Engineer: The target is a DUF3127 domain-containing protein from unclassified Bacteroidales, possibly just one domain of it: MEIIGKIVVVLPVQTGANKSGKAWSKQVYVLEETDARYPQKVVFELFGEQRIKDADLHIDEVVKLYFSIDGSEYNGKWYSKNNGFRVEKQ

The starting binder is a nanobody, numbered sequentially along its chain: QVQLVESGGGLVQAGASLRLSCAASGSPDLGGIAYRGWYRQAPGKQRELVAAINLNRGELNYADSVKGRFTISRDRAKNMVYLQMNSLKPEDTAVYYCNFFGANPFDITLSWGQGTQVTVSS

Folding the sequences together gives this model.
Amino acid sequence: MEIIGKIVVVLPVQTGANKSGKAWSKQVYVLEETDARYPQKVVFELFGEQRIKDADLHIDEVVKLYFSIDGSEYNGKWYSKNNGFRVEKQ
Amino acid sequence: QVQLVESGGGLVQAGASLRLSCAASGSPDLGGIAYRGWYRQAPGKQRELVAAINLNRGELNYADSVKGRFTISRDRAKNMVYLQMNSLKPEDTAVYYCNFFGANPFDITLSWGQGTQVTVSS
């Protein structure tokens, strides 16, 4: 899935470890849609230190985001998540 | 709808301290992700994260450039967020913005203050 918008929030990098003790990083962003009659906001994440560094996203940058939607379960509830896998600065 | 007002900026000498305050009015609880943060923007530069509190986990995050010098805190009862800035450097000169962010599967609350100028002379 693809969307073009402006980065309006960059949250802190989060870190942790999985069950086997392997470190992970993720970062959550908010993109505001451009060139729309009723602009929407998309909360998305980038997973992995290298992906975060390569994207190098800053507030006010206009980007094309390539993302997938994934479902996950936690405590009997299902959540949707927008996973960015490619970002092109415009 | 949340309205944010920053205060406490000014002109100071290098090595001085300042305390920024962010007053919020109206703060709907979304029951999801919640962050309170300070960002800054120097002339001709991009707005960057300085410090943030994750309200869900209580975690504090700082930009590398301010670690050990700046402290973010909040007063939940007064709905206030603070930034204590010690050992100020000319490089800290910027407009400082307070940010409230919240999100759940149904809604997003995003508010920025108007900013407060901090100028640090050598």

Where does it sit?

Analyst: On several target strands and their loops, including Val8 to Gln14, Lys41, Val43, His58, Ile59 and Tyr79. The nanobody meets them with its three CDR loops and part of its framework. Every structure and binding verdict here is computed, not measured.

Engineer: Take histidine in place of the binder's Asn54, methionine in place of Asn61 and tryptophan in place of Phe101. Is that a downgrade?

Analyst: Yes, a large predicted downgrade, with no reliable docking. In CDR2, Asn54 grazes target Gln14 and Asn61 rests on target Pro12. In CDR3, Phe101 covers target Leu11 and Val30. All three replacements are larger, so crowding is plausible, but none can be singled out.

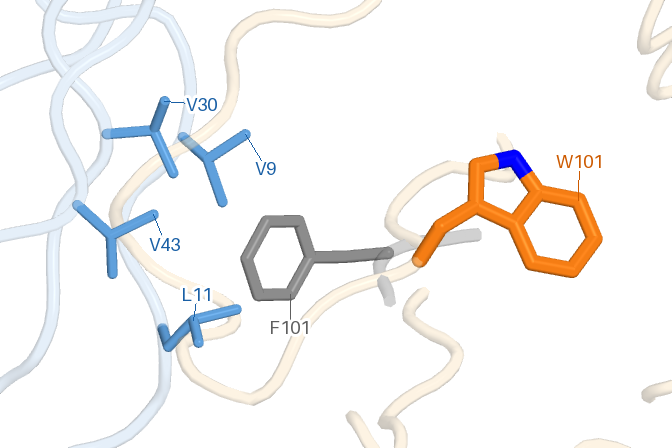
Tryptophan (orange) in place of Phe101 (gray), laid onto the earlier pose, near target Val9, Leu11, Val30 and Val43 (blue). Only one of the repeated predictions is pictured each time, with dashes for its possible hydrogen bonds; some don't hold up in repeat predictions, and the text doesn't count them.

Engineer: Is a variant with valine in place of Phe101, glycine in place of Phe106 and leucine in place of Ile108 a stronger binder?

Analyst: No, it is predicted to be far weaker, and its placement is uncertain. Ile108 ordinarily lies against target Lys41 and Val43, while Phe106 has no lasting contact. These CDR3 mutations could alter both packing and loop shape.

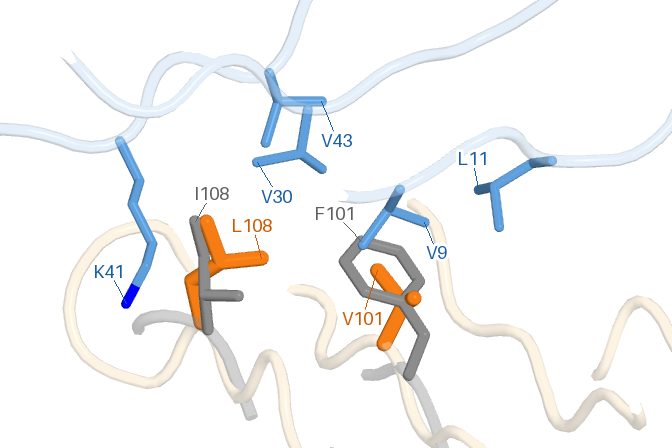
Valine in place of Phe101 and leucine in place of Ile108, near target Leu11, Val30, Lys41 and Val43.

Engineer: Does leucine in place of Ile108, alone, compromise binding?

Analyst: Yes, severely in the prediction, which finds no dependable pose. Leucine is equally hydrophobic but branches farther from the backbone. In this version of CDR3, shape may matter against target Lys41 and Val43.

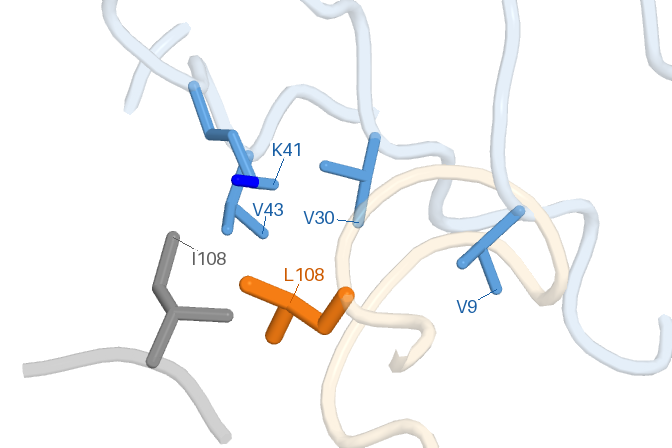
Leucine in place of Ile108, laid onto the earlier pose, near target Lys41 and Val43.

Engineer: Do phenylalanine in place of Tyr35 and tyrosine in place of Phe101 improve recognition?

Analyst: No, predicted recognition worsens greatly, leaving no trustworthy pose. Tyr35, in CDR1, lies on target Leu11 and Pro12 and hydrogen-bonds to Gln14. The variant removes its hydroxyl and adds one at position 101, beside hydrophobic residues. Either could be costly.

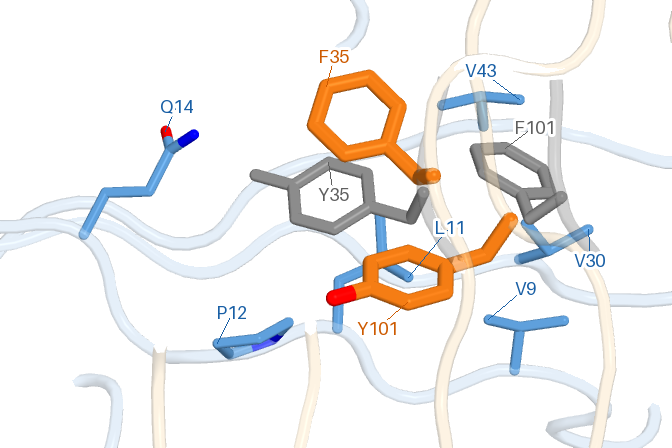
Phenylalanine in place of Tyr35 and tyrosine in place of Phe101, laid onto the earlier pose, near target Leu11, Pro12, Gln14 and Val30.

Engineer: Would I regret ordering glutamine in place of Tyr35 with valine in place of Asn61?

Analyst: Probably; predicted binding gets much worse, and the docking is unclear. Both original residues touch target Pro12. Glutamine can hydrogen-bond but has no ring to lay against the proline, though valine may share the blame.

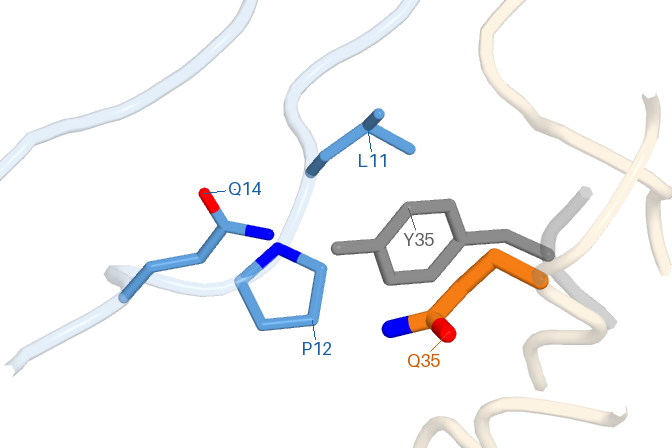
Glutamine in place of Tyr35, laid onto the earlier pose, near target Leu11, Pro12 and Gln14.

Engineer: Should aspartate in place of Asn61, valine in place of Phe101 and threonine in place of Ile108 count as a downgrade?

Analyst: Yes, a steep one in the model, without a credible pose. The variant puts charge beside target Pro12, less bulk over Leu11 and a polar group near Val43. Their effects cannot be separated.

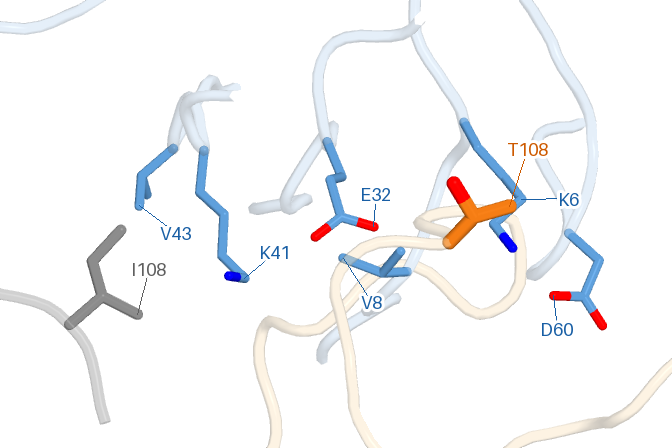
Threonine in place of Ile108, laid onto the earlier pose, near target Val8, Lys41 and Val43.

Engineer: Is binding stronger with leucine in place of Tyr35, valine in place of Ala52 and leucine in place of Asn61?

Analyst: No, it is expected to be much weaker, with the pose unresolved. All three original residues, including CDR2's Ala52, surround target Pro12. Aliphatic replacements may fit that space poorly, and leucine cannot hydrogen-bond to target Gln14.

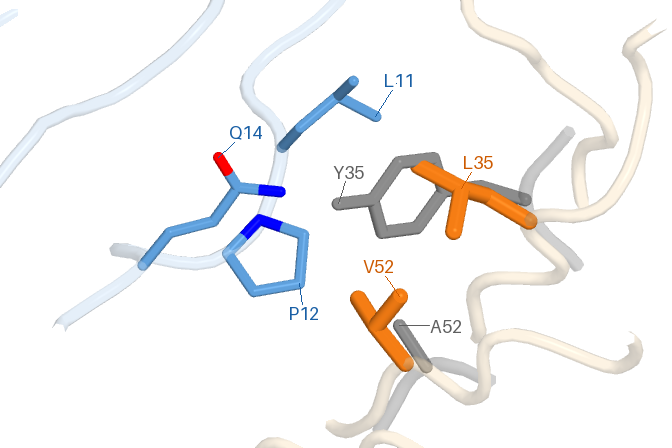
Leucine in place of Tyr35 and valine in place of Ala52, laid onto the earlier pose, near target Leu11, Pro12 and Gln14.

Engineer: Do leucine in place of Ala52 and phenylalanine in place of Leu110 compromise binding?

Analyst: Yes, heavily, according to the prediction, which settles on no firm pose. Ala52 sits against target Pro12, and CDR3's Leu110 against target Val8, Val9 and Lys41. Either site may lack room for the added bulk. The starting design remains the running best.

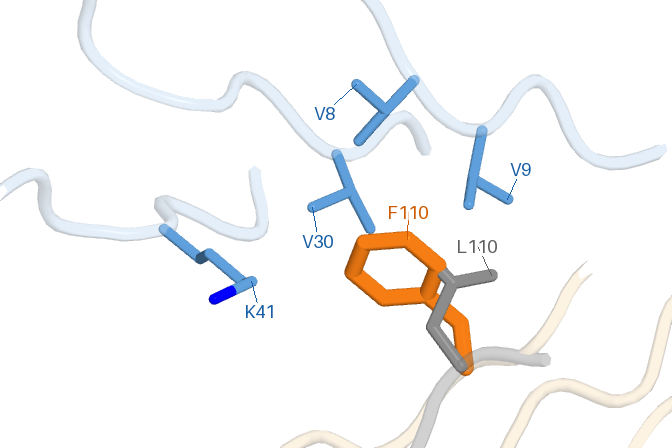
Phenylalanine in place of Leu110, near target Val8, Val9, Val30 and Lys41.

Engineer: Do valine in place of Leu30, tyrosine in place of Gly32 and aspartate in place of Asn104 improve recognition?

Analyst: Yes, predicted recognition improves, making this the running best. Gly32 in CDR1 has no stable contact, whereas Tyr32 reaches target Tyr74 and Tyr79, offering ring-on-ring packing. Binder Ile33 also gains target Val28, and binder Asn56 hydrogen-bonds to Tyr74. Binder positions 30 and 104 form no persistent contacts before or after. Tyr32 looks the likeliest contributor, but this variant does not isolate it.

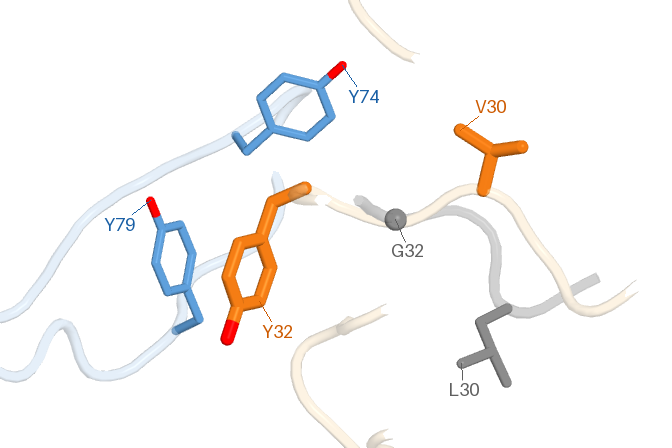
Tyrosine in place of Gly32 and valine in place of Leu30, with target Tyr74 and Tyr79.

Engineer: On that background, would I regret ordering valine in place of Phe101?

Analyst: No, it improves predicted binding and is carried forward. Phenylalanine here touches target Leu11, Val30 and Val43; valine keeps Leu11 and trades the others for Val9. A compact hydrophobic group may sit more comfortably. The earlier variants containing it had different companion mutations and lacked the three just adopted.

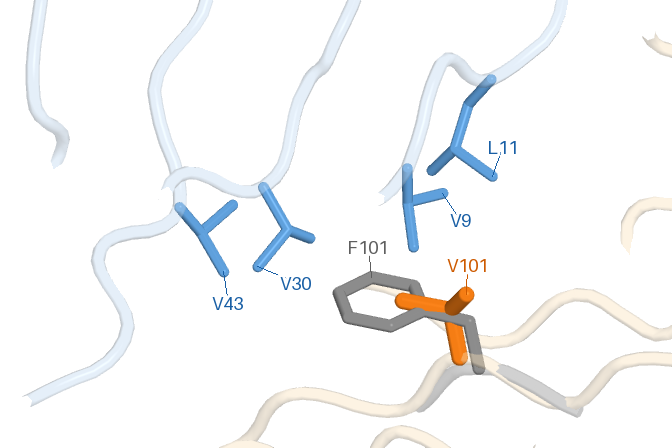
Valine in place of Phe101, near target Val9, Leu11, Val30 and Val43.

Engineer: Is tyrosine in place of Ala103 a downgrade from the running best?

Analyst: Yes, a large predicted downgrade. This CDR3 alanine only brushes target Val43. Tyrosine presses against it, but binder Leu110 loses target Lys41, suggesting that the bulk shifts the loop.

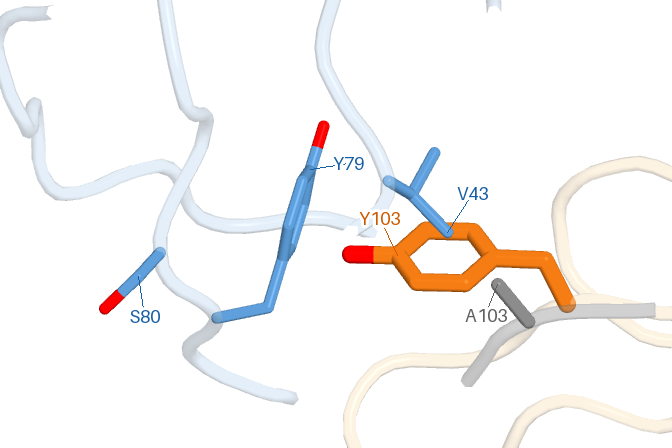
Tyrosine in place of Ala103, near target Val43, Tyr79 and Ser80.

Engineer: Is the variant with leucine in place of Tyr32 a stronger binder?

Analyst: No, it is modelled as weaker. Leucine keeps target Tyr79 but loses Tyr74. The broader aromatic side chain seems better able to span both, supporting a role for Tyr32 in the earlier gain.

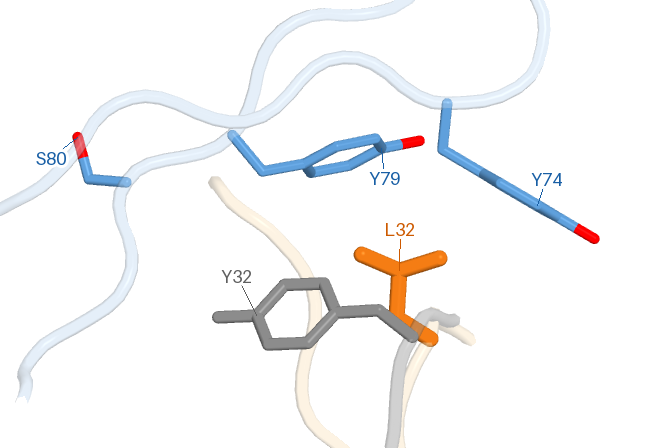
Leucine in place of Tyr32, near target Tyr74, Tyr79 and Ser80.

Engineer: Does aspartate in place of Asn54 compromise binding?

Analyst: No, it roughly matches the running best in the prediction, and Asn54 stays. Both residues only skim target Gln14. Their shapes are nearly identical, and the charge appears tolerated at this margin.

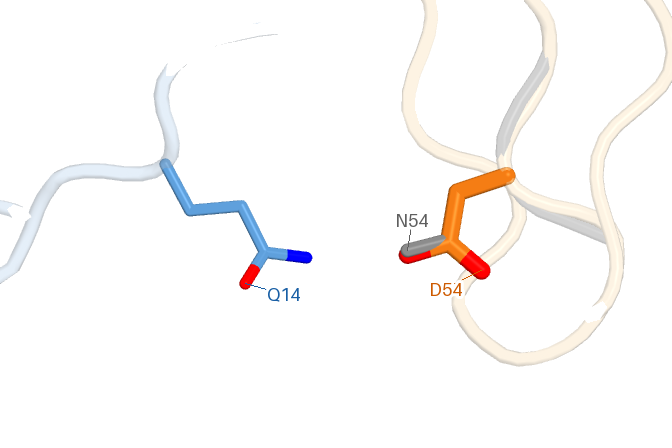
Aspartate in place of Asn54, near target Gln14.

Engineer: Does leucine in place of Tyr35 improve recognition?

Analyst: No, computed recognition worsens sharply. Leucine retains target Pro12 but loses Leu11 and the hydrogen bond to Gln14. Tyrosine's combination of ring and hydroxyl appears important, consistent with the earlier variants here.

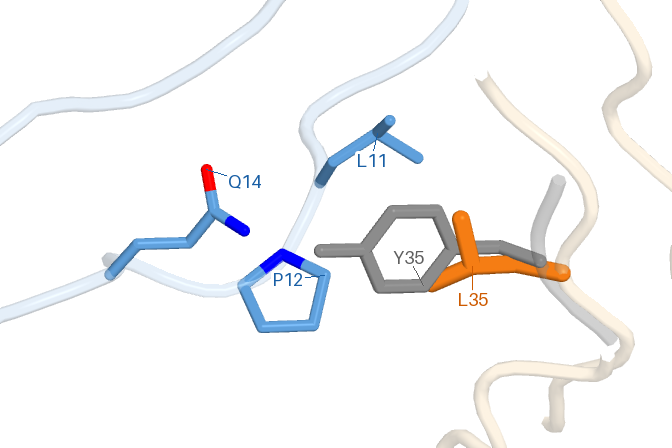
Leucine in place of Tyr35, near target Leu11, Pro12 and Gln14.

Engineer: Would I regret ordering valine in place of Tyr35, isoleucine in place of Asn56 and isoleucine in place of Ala103?

Analyst: Probably; predicted binding gets far worse. Val35 keeps only target Leu11. Ile56, in CDR2, gives up the hydrogen bond to target Tyr74 and scarcely reaches it. Ile103 leans on target Val43, while binder Leu110 again loses Lys41. Any of these could contribute.

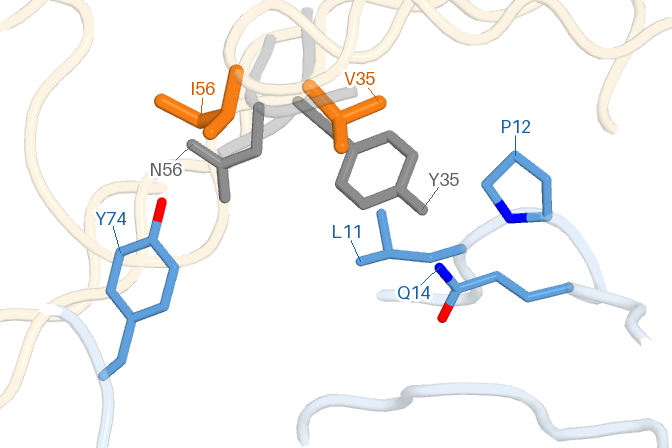
Valine in place of Tyr35 and isoleucine in place of Asn56, near target Leu11, Pro12, Gln14 and Tyr74.

Engineer: Is tyrosine in place of Ala103, with aspartate in place of Thr109, a downgrade?

Analyst: Yes, a predicted downgrade, though milder than with that tyrosine alone. Tyr103 now meets target Val28 and Val43, but binder Tyr32 loses target Tyr74. Once more, bulk at 103 accompanies a loss elsewhere. Neither residue at 109 holds a target contact, so the softer decline is not directly explained.

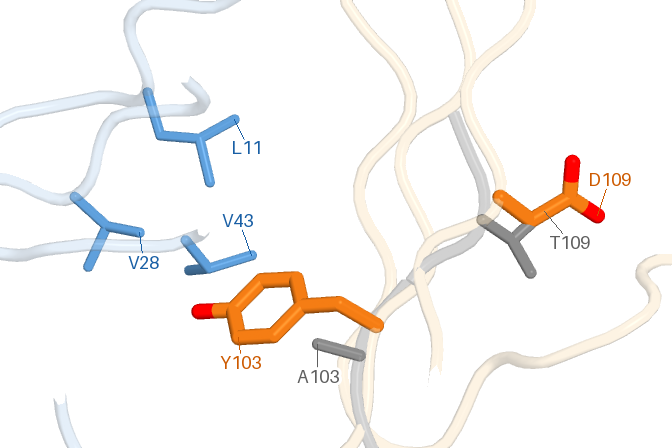
Tyrosine in place of Ala103 and aspartate in place of Thr109, with target Leu11, Val28 and Val43.

Engineer: Is binding stronger with threonine in place of Asn54?

Analyst: No, it is predicted to be far weaker, with no convincing pose. The faint contact with target Gln14 does not explain that. Since aspartate is tolerated, threonine's branching near the backbone may disturb CDR2.

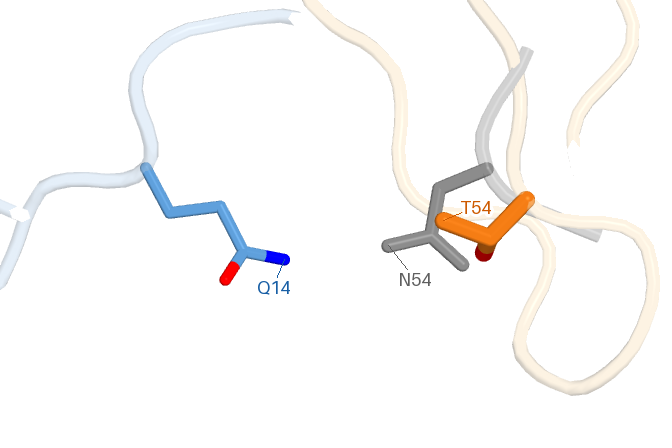
Threonine in place of Asn54, near target Gln14.

Engineer: Do glycine in place of Pro105 and leucine in place of Ile108 compromise binding?

Analyst: No, they are a predicted improvement, and both are kept. In CDR3, Pro105 rests on target Tyr79, while glycine only grazes Trp78 and Tyr79. Leu108 retains target Lys41 and Val43 but drops isoleucine's contact here with Val42. These contacts do not explain the gain. Glycine may let the loop accommodate a leucine that fares badly in the starting design, but the background has changed too, so neither mutation gets sole credit.

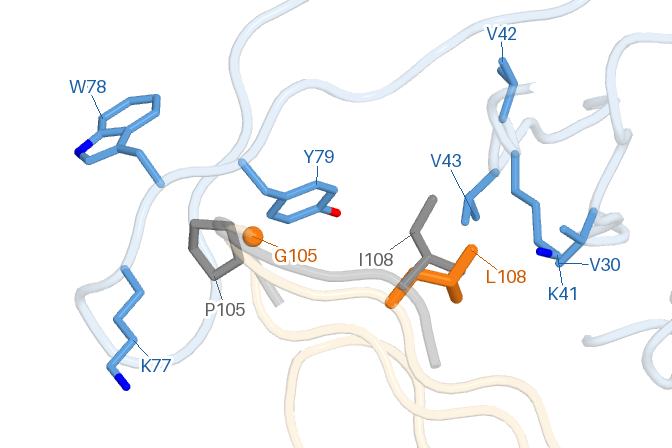
Glycine in place of Pro105 and leucine in place of Ile108, near target Lys41, Val42, Val43, Trp78 and Tyr79.

Engineer: Which design comes out best overall?

Analyst: That one, carrying Val30, Tyr32, Val101, Asp104, Gly105 and Leu108. Its predicted binding is far better than the start's, with a confidently modelled interface: QVQLVESGGGLVQAGASLRLSCAASGSPDVGYIAYRGWYRQAPGKQRELVAAINLNRGELNYADSVKGRFTISRDRAKNMVYLQMNSLKPEDTAVYYCNFVGADGFDLTLSWGQGTQVTVSS

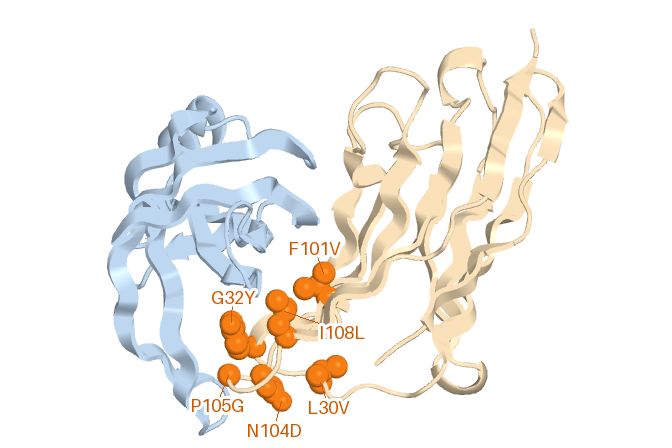
The final complex, with the target pale blue, the binder pale orange and the side chains that differ from the start as orange spheres.

Engineer: So what does this target want from a binder?

Analyst: The predictions favor two CDR1 tyrosines: Tyr32 spanning target Tyr74 and Tyr79, and Tyr35 covering target Leu11 and Pro12 while hydrogen-bonding to Gln14. In CDR3 they favor aliphatic side chains: Val101 on target Val9 and Leu11, Leu110 on Val9 and Lys41, and Leu108, accompanied by Gly105, on Lys41 and Val43.

The binder's Leu49, Ala52 and Asn61 stay around target Pro12. Its framework Tyr39 hydrogen-bonds to the target's Val10 backbone and joins Arg47 and Trp112 against target Ile59, while Gln46 meets target His58.

The predictions argue against replacing either CDR1 tyrosine, enlarging Ala103 or putting threonine at 54. Added bulk at 52, 61 or 110 is suspect, though it appears only in combinations. At 101 and 108, the preferred side chain seems to depend on the rest of the binder.